The target is a WYL domain-containing protein from Oceanobacillus, or possibly a single domain of it. Its binding site spans several strands and nearby loops, where hydrophobic and polar side chains lie among positively charged ones.

Target sequence: MYPLLLHSVQQKEKVIMVYIDQQDIITQRTVQVVTIKSDSILAFCYFRKEIRLFHLDQILSVGKSSGRVRYGA

The binder is a nanobody that starts as: QVQLQESGGGLVQAGDSLRLSCAASGRTSSIKEMGWFRQAPGKEREFVAASGRGTYYADSVKGRFTISRNNAKNTVYLQMNSLKPEDTAVYYCVAPLLYTEPGEMDEDLVDYWGQGTQVTVSS

The two are predicted to dock like this:
């Protein structure tokens, strides 16, 4: 998961992120990772056009958004 | 193994209403969210509306379009009121396999696409 997050930061590429919230609800979205912190990330949410914080231990998977084939995660 | 079939498209005049339907078939128990995208000639596909954990609309259609769903029939509807020439597009029924976060449905999240139904609004 970390290599793809780092790639998103370095290349300014969007990723598909599956996230579980505090209510145990699983959702997906496309984001560009802006900053990787020790226990979280800041990511730009394309559709909302805003930066949001996501906790690393709640990120279930990360995949490439270009095409249907996923790298790593 | 999900097929989406749209119906209800057609030619109408500005100010008219039109109701689109989309029936899902196949392994429909895997469908948690259904919605609509559209593509006008020469433009990119754009999100219109979705029904999943709630209902969500693109700003361009809020107040004019209403999405509703009959889960027993695996069918989603788009009621389009006060139609404008700029609403002219091919309308696609869509279904991601996971709930999308409200306001976050990118076409890259969509797993199943219908064939599309043409809506043409003349002035």
């Amino acid at each position: 998961m970390y290599p793809l997050l780092l790639h998103s930061v370095q290349q300014k590429e969007k990723v598909i992120m599956v996230y579980i919230d505090q209510q145990d609800i699983i959702t997906q979205r496309t984001v560009q990772v802006v900053t990787i912190k020790s226990d979280s990330i800041l990511a730009f949410c394309y559709f909302r056009k805003e930066i949001r914080l996501f906790h690393l231990d709640q990120i279930l998977s990360v995949g490439k958004s270009s095409g249907r084939v996923r790298y790593g995660a | 193994q999900v097929q989406l079939q749209e119906s209800g498209g057609g030619l109408v005049q500005a100010g008219d209403s039109l109701r689109l339907s989309c029936a899902a078939s196949g392994r429909t128990s895997s469908i948690k969210e259904m919605g609509w995208f559209r593509q006008a000639p020469g433009k990119e596909r754009e999100f219109v509306a979705a029904s999943g954990r709630g209902t969500y609309y693109a700003d361009s259609v809020k107040g004019r379009f209403t999405i509703s769903r009959n889960n027993a029939k695996n069918t989603v509807y788009l009621q389009m009121n006060s139609l404008k020439p700029e609403d002219t597009a091919v309308y696609y029924c869509v279904a991601p396999l996971l709930y999308t976060e409200p306001g976050e449905m990118d076409e890259d999240l969509v797993d199943y696409w219908g064939q599309g139904t043409q809506v043409t609004v003349s002035s």

Every structure and binding effect described here is computed, not measured. Residues are numbered sequentially along each chain, without an antibody scheme. The nanobody meets the target mostly through CDR3, and changed residues lie in that loop unless noted. Each variant is built on, and compared with, the best design so far: the incumbent.

## Variant 1: G103V

The predicted interaction between the target and the G103V variant suffers. The binder's G103 only grazes target F47 and R48, yet with valine the complex cannot be placed confidently. The loop may need glycine's small size or backbone freedom.

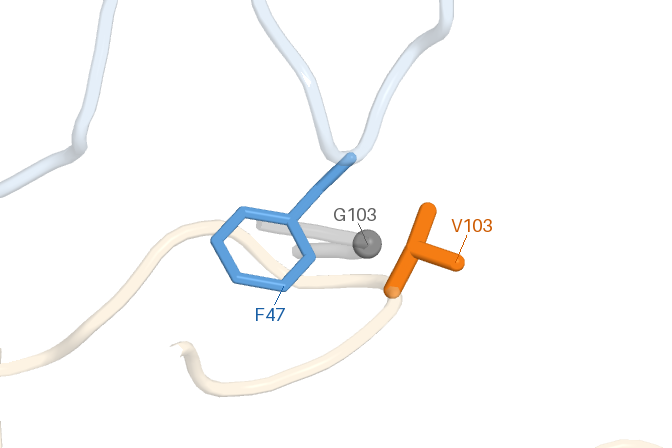
G103V near target F47, with the old side chain in gray, the new in orange and the target's residues in blue. Each close-up shows one of several predicted models, with close polar atoms joined by dashes; only those that persist from model to model count as bonds in the text.

## Variant 2: D111N

The D111N variant is expected to bind about as well as the incumbent, which stays. Asparagine gives up a salt bridge to target R68 and finds no steady partner, while binder R45 approaches the like-charged target R70. That bridge appears dispensable.

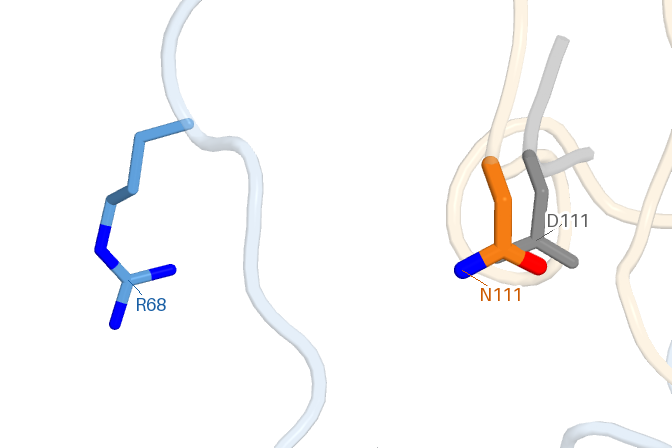
D111N beside target R68.

## Variant 3: G103L

G103L is predicted to be unfavorable for binding. Glycine's light touch on target F47 and R48 again gives way to an uncertain pose. Leucine, unlike valine, does not branch next to the backbone, so branching there is unlikely to be the whole problem.

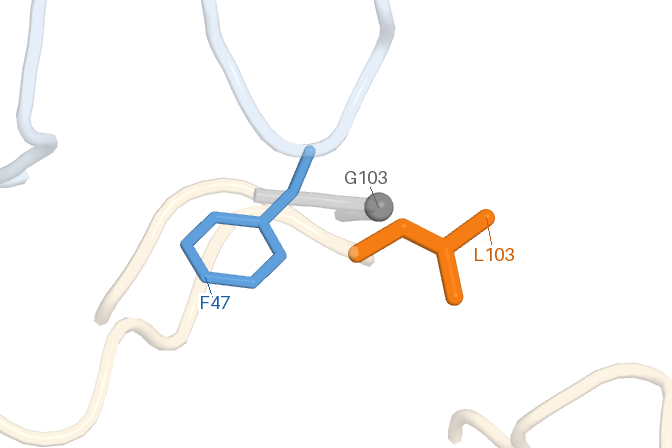
G103L near target F47.

## Variant 4: L98Y/D111W

With L98Y/D111W, the modelled interaction suffers. Binder L98 rests against target V18 and Q28, and binder D111 pairs with target R68. Two large rings in their place leave no reliable pose, perhaps through crowding, though neither can be blamed separately.

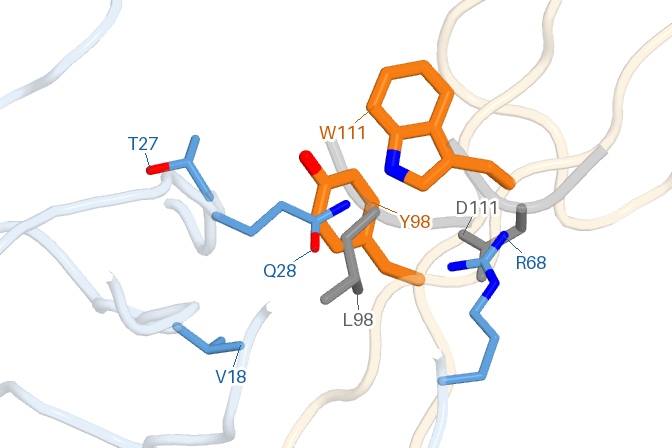
L98Y/D111W laid onto the earlier design's pose, with target V18, T27, Q28 and R68.

## Variant 5: P96S

The P96S variant is predicted to bind more avidly than the incumbent. Proline only brushes target Q28, whereas serine hydrogen-bonds to it, a plausible source of the gain. P96S is carried forward.

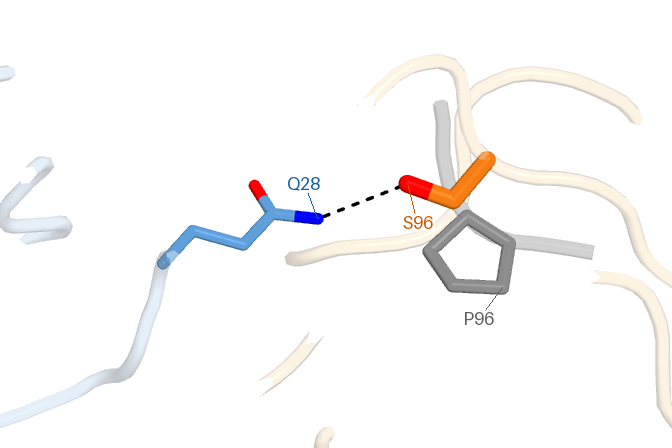
P96S beside target Q28.

## Variant 6: L98I

L98I is computed to be strongly unfavorable for binding. Leucine lies against target V18 and Q28 and makes a backbone hydrogen bond to the latter; isoleucine yields no trustworthy pose. The two are equally large, which suggests that shape matters here.

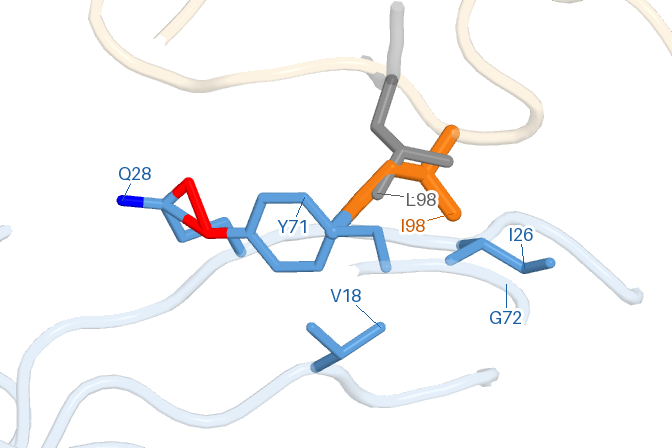
L98I among target V18, I26, Q28, Y71 and G72.

## Variant 7: L98I/E101D

The predicted interaction suffers badly with L98I/E101D. In the incumbent, L98 contacts target V18 and Q28, and binder E101 forms salt bridges with target R29 and R52. The variant cannot be placed reliably, but L98I does that alone, so this says little about E101D.

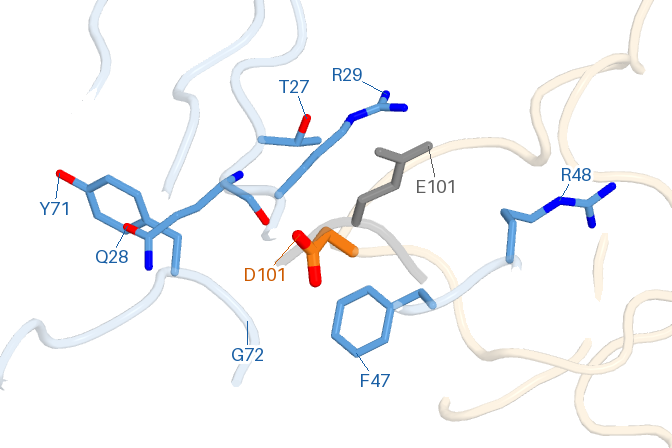
E101D with target residues including Q28, R29, F47 and R48.

## Variant 8: S96A/L98M

The S96A/L98M variant is expected to bind less avidly than the incumbent. Methionine preserves leucine's contacts with target V18 and Q28, but alanine drops serine's hydrogen bond to Q28, and binder D106 loses its packing against target F47. Either change could be responsible.

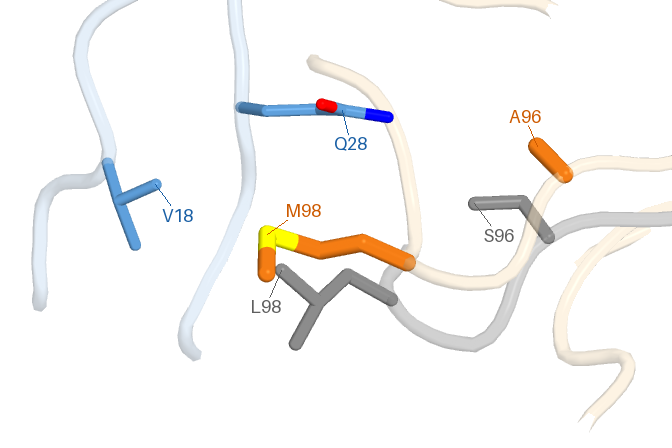
S96A/L98M beside target V18 and Q28.

## Variant 9: Y99F/T100A

Y99F/T100A is predicted to be highly unfavorable for binding. Binder Y99 pairs backbone to backbone with target Q28, while binder T100 just skims target T27 and Q28. Each change removes a hydroxyl, and the pose becomes uncertain. These contacts do not explain so large a loss.

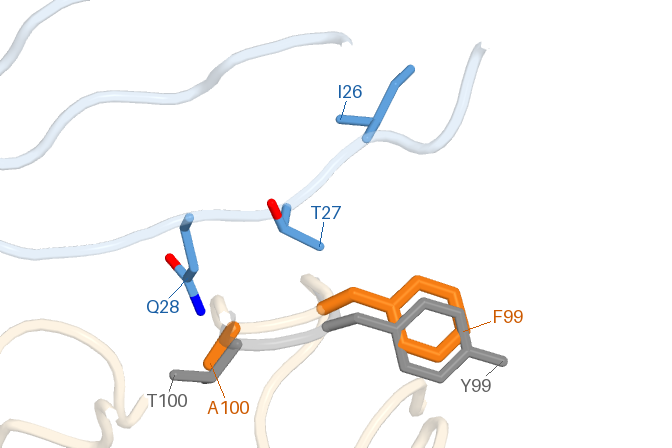
Y99F/T100A laid onto the earlier design's pose, with target I26, T27 and Q28.

## Variant 10: E101D/M105R

The modelled interaction benefits greatly from E101D/M105R. Aspartate keeps glutamate's backbone bond to target Q28 and its salt bridges to R29 and R52, and adds one to R48. Arginine, like methionine, only grazes target F47, and binder S96 loses its hydrogen bond to target Q28.

The shorter acid may fit better among the target's arginines, though the gain belongs to the pair. Both changes join P96S in the incumbent.

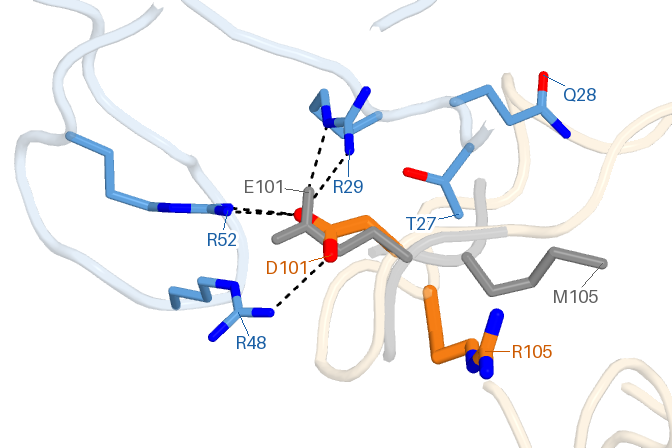
E101D/M105R with target T27, Q28, R29, R48 and R52.

## Variant 11: R53W/G103T

The R53W/G103T variant is predicted to bind less avidly than the incumbent. In CDR2, tryptophan leans on target I25 as arginine does. Threonine settles against target R48, binder E104 gains a hydrogen bond to the backbone of target F47, and binder D101 loses its bridge to target R48. A side chain at 103 may disturb that pairing, but tryptophan could also contribute.

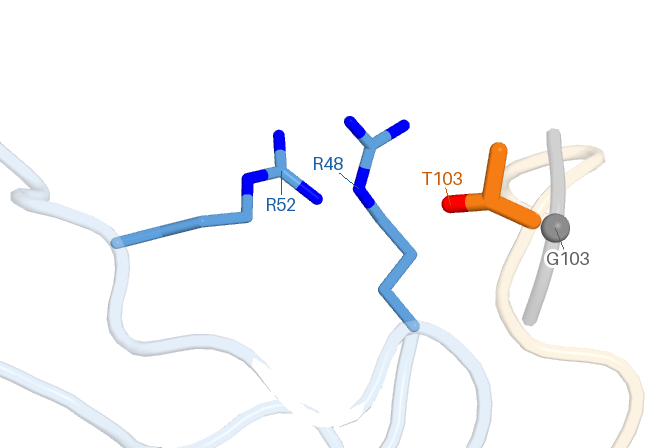
G103T beside target R48 and R52.

## Variant 12: D101Y/D108T

D101Y/D108T is computed to be very unfavorable for binding. Tyrosine keeps the backbone bond to target Q28, but meets target R29, R48 and R52 through packing or hydrogen bonding instead of salt bridges. Threonine touches target S65 but gives up aspartate's hydrogen bond to it and the bridge to target K14. Neutral contacts seem a poor substitute for paired charges.

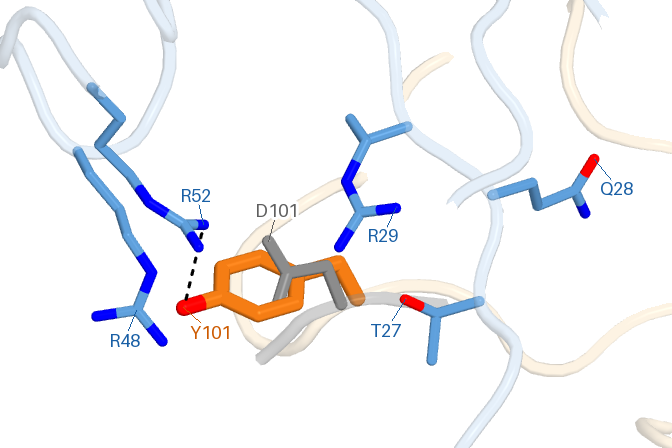
D101Y among target T27, Q28, R29, R48 and R52.

## Variant 13: T100S

The predicted interaction suffers severely with T100S. In the current incumbent, T100 hydrogen-bonds to target Q28. Serine also has a hydroxyl, yet no dependable pose emerges. The missing methyl may help shape the loop, although the contacts do not show this.

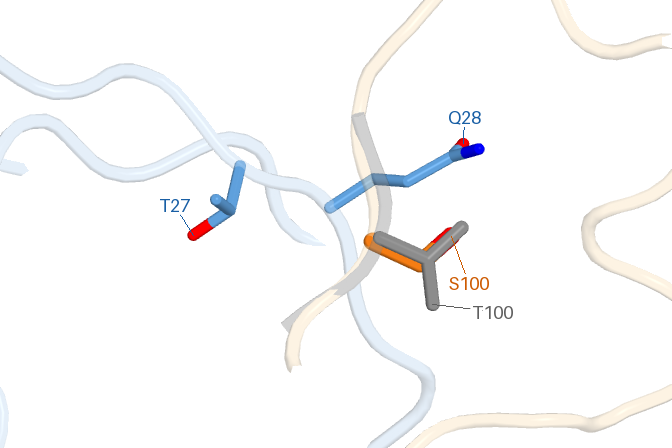
T100S laid onto the earlier design's pose, with target T27 and Q28.

## Variant 14: R53L/T100N

The R53L/T100N variant is expected to bind more avidly than the incumbent. Leucine maintains the CDR2 contact with target I25, asparagine maintains the hydrogen bond to target Q28, and binder E104 gains one to the backbone of target T30. Leucine may suit its hydrophobic neighbor better, or asparagine may adjust the loop. Both are carried forward.

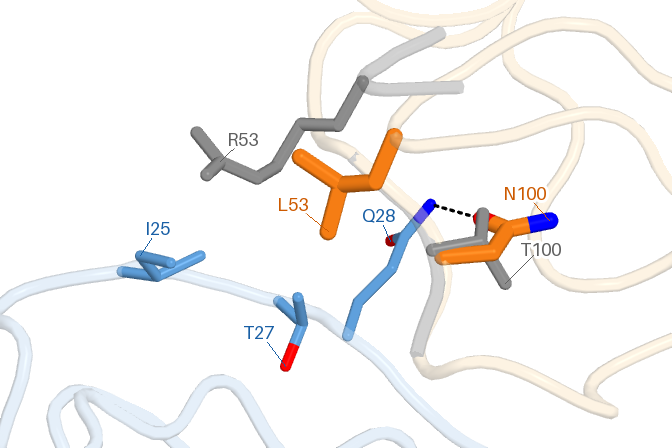
R53L/T100N with target I25, T27 and Q28.

## Variant 15: P102W/R105I

P102W/R105I is predicted to be strongly unfavorable for binding. Tryptophan lies against target R48 but lacks proline's backbone hydrogen bond to it. Binder R105 by now rests on target F47, whereas isoleucine makes no lasting contact. Binder E104 also shifts from target R29 and T30 to F47, suggesting that this stretch of loop rearranges.

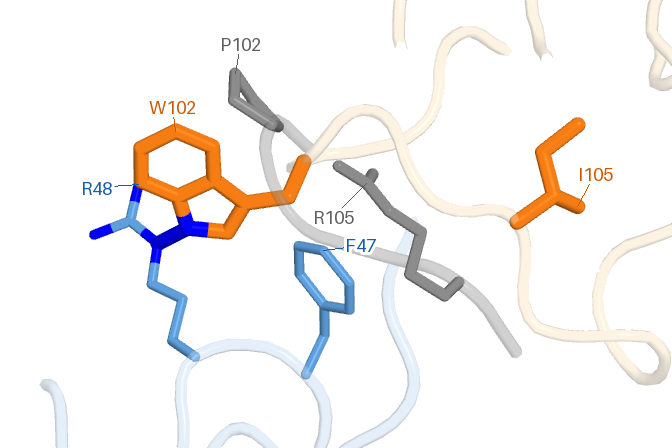
P102W/R105I beside target F47 and R48.

## Variant 16: D101Y/G103I

With D101Y/G103I, the modelled interaction suffers heavily, and the pose is no longer clear. The pair removes the charge that engages target R29, R48 and R52 and adds bulk where glycine skims target F47. Both echo earlier setbacks, but their shares cannot be separated.

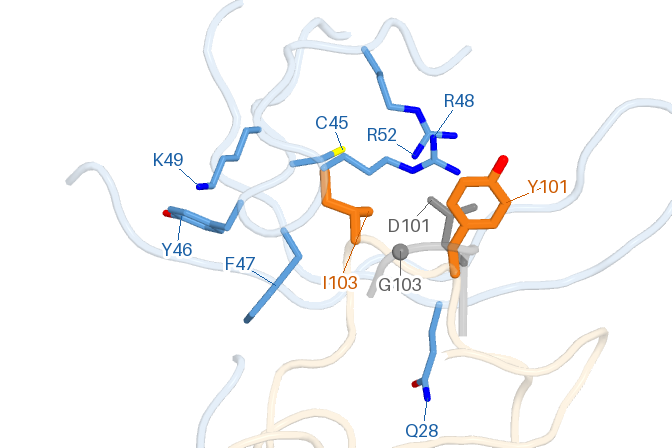
D101Y/G103I laid onto the earlier design's pose, with target residues including Q28, F47, R48 and R52.

## Variant 17: D108H

The D108H variant is predicted to bind about as well as the incumbent and is not adopted. Aspartate pairs with target K14 and touches S65; histidine contacts target S66 instead. Binder D106 also loses its bridge to target K14, and binder L109 its contact with target T30. The bridges to this lysine seem to matter little.

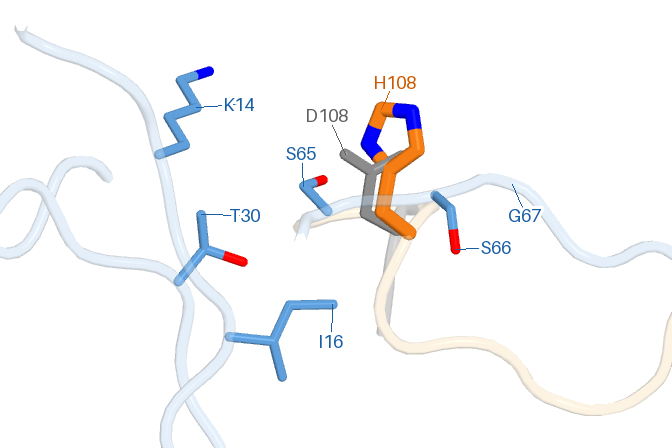
D108H with target K14, I16, T30, S65, S66 and G67.

## The resulting design

The best design is variant 14, carrying R53L/P96S/T100N/E101D/M105R. It is predicted to bind far better than the starting nanobody, and its interface is modelled with confidence.

Final sequence: QVQLQESGGGLVQAGDSLRLSCAASGRTSSIKEMGWFRQAPGKEREFVAASGLGTYYADSVKGRFTISRNNAKNTVYLQMNSLKPEDTAVYYCVASLLYNDPGERDEDLVDYWGQGTQVTVSS

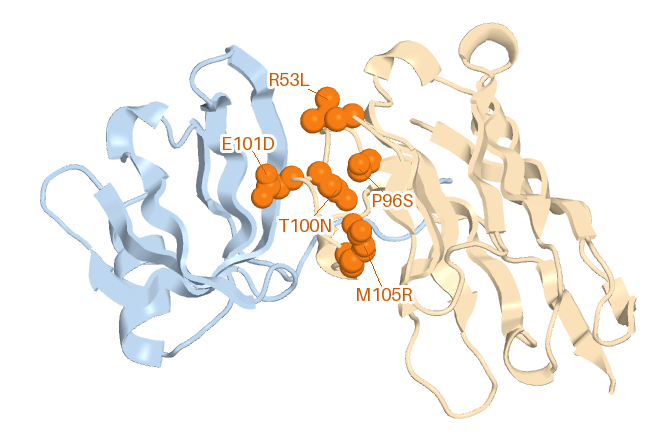
The whole final complex, with the target in pale blue, the binder in pale orange and side chains that differ from the start as orange spheres.

## What this target wants

The predictions favor a CDR3 that pairs its backbone with target Q28 through binder positions 99 and 101 and presents an acid to target R29, R48 and R52. Aspartate at 101 reaches all three arginines, although its benefit appears only alongside M105R. The bridges to target K14 and R68 look more expendable.

Hydrophobic contact comes from binder leucines: L53 on target I25, L98 on target V18, and the untested L109 on target I16. Near target Q28, the predictions favor polar binder side chains, with serine at 96 and asparagine or threonine at 100. Beside target F47 and R48, they favor keeping the binder's P102, G103 and R105.

The clearest changes to avoid are isoleucine at 98, serine at 100, and valine or leucine at 103, each predicted to weaken binding on its own. Tyrosine at 101 and tryptophan at 102 also look risky, though that evidence comes only from paired changes.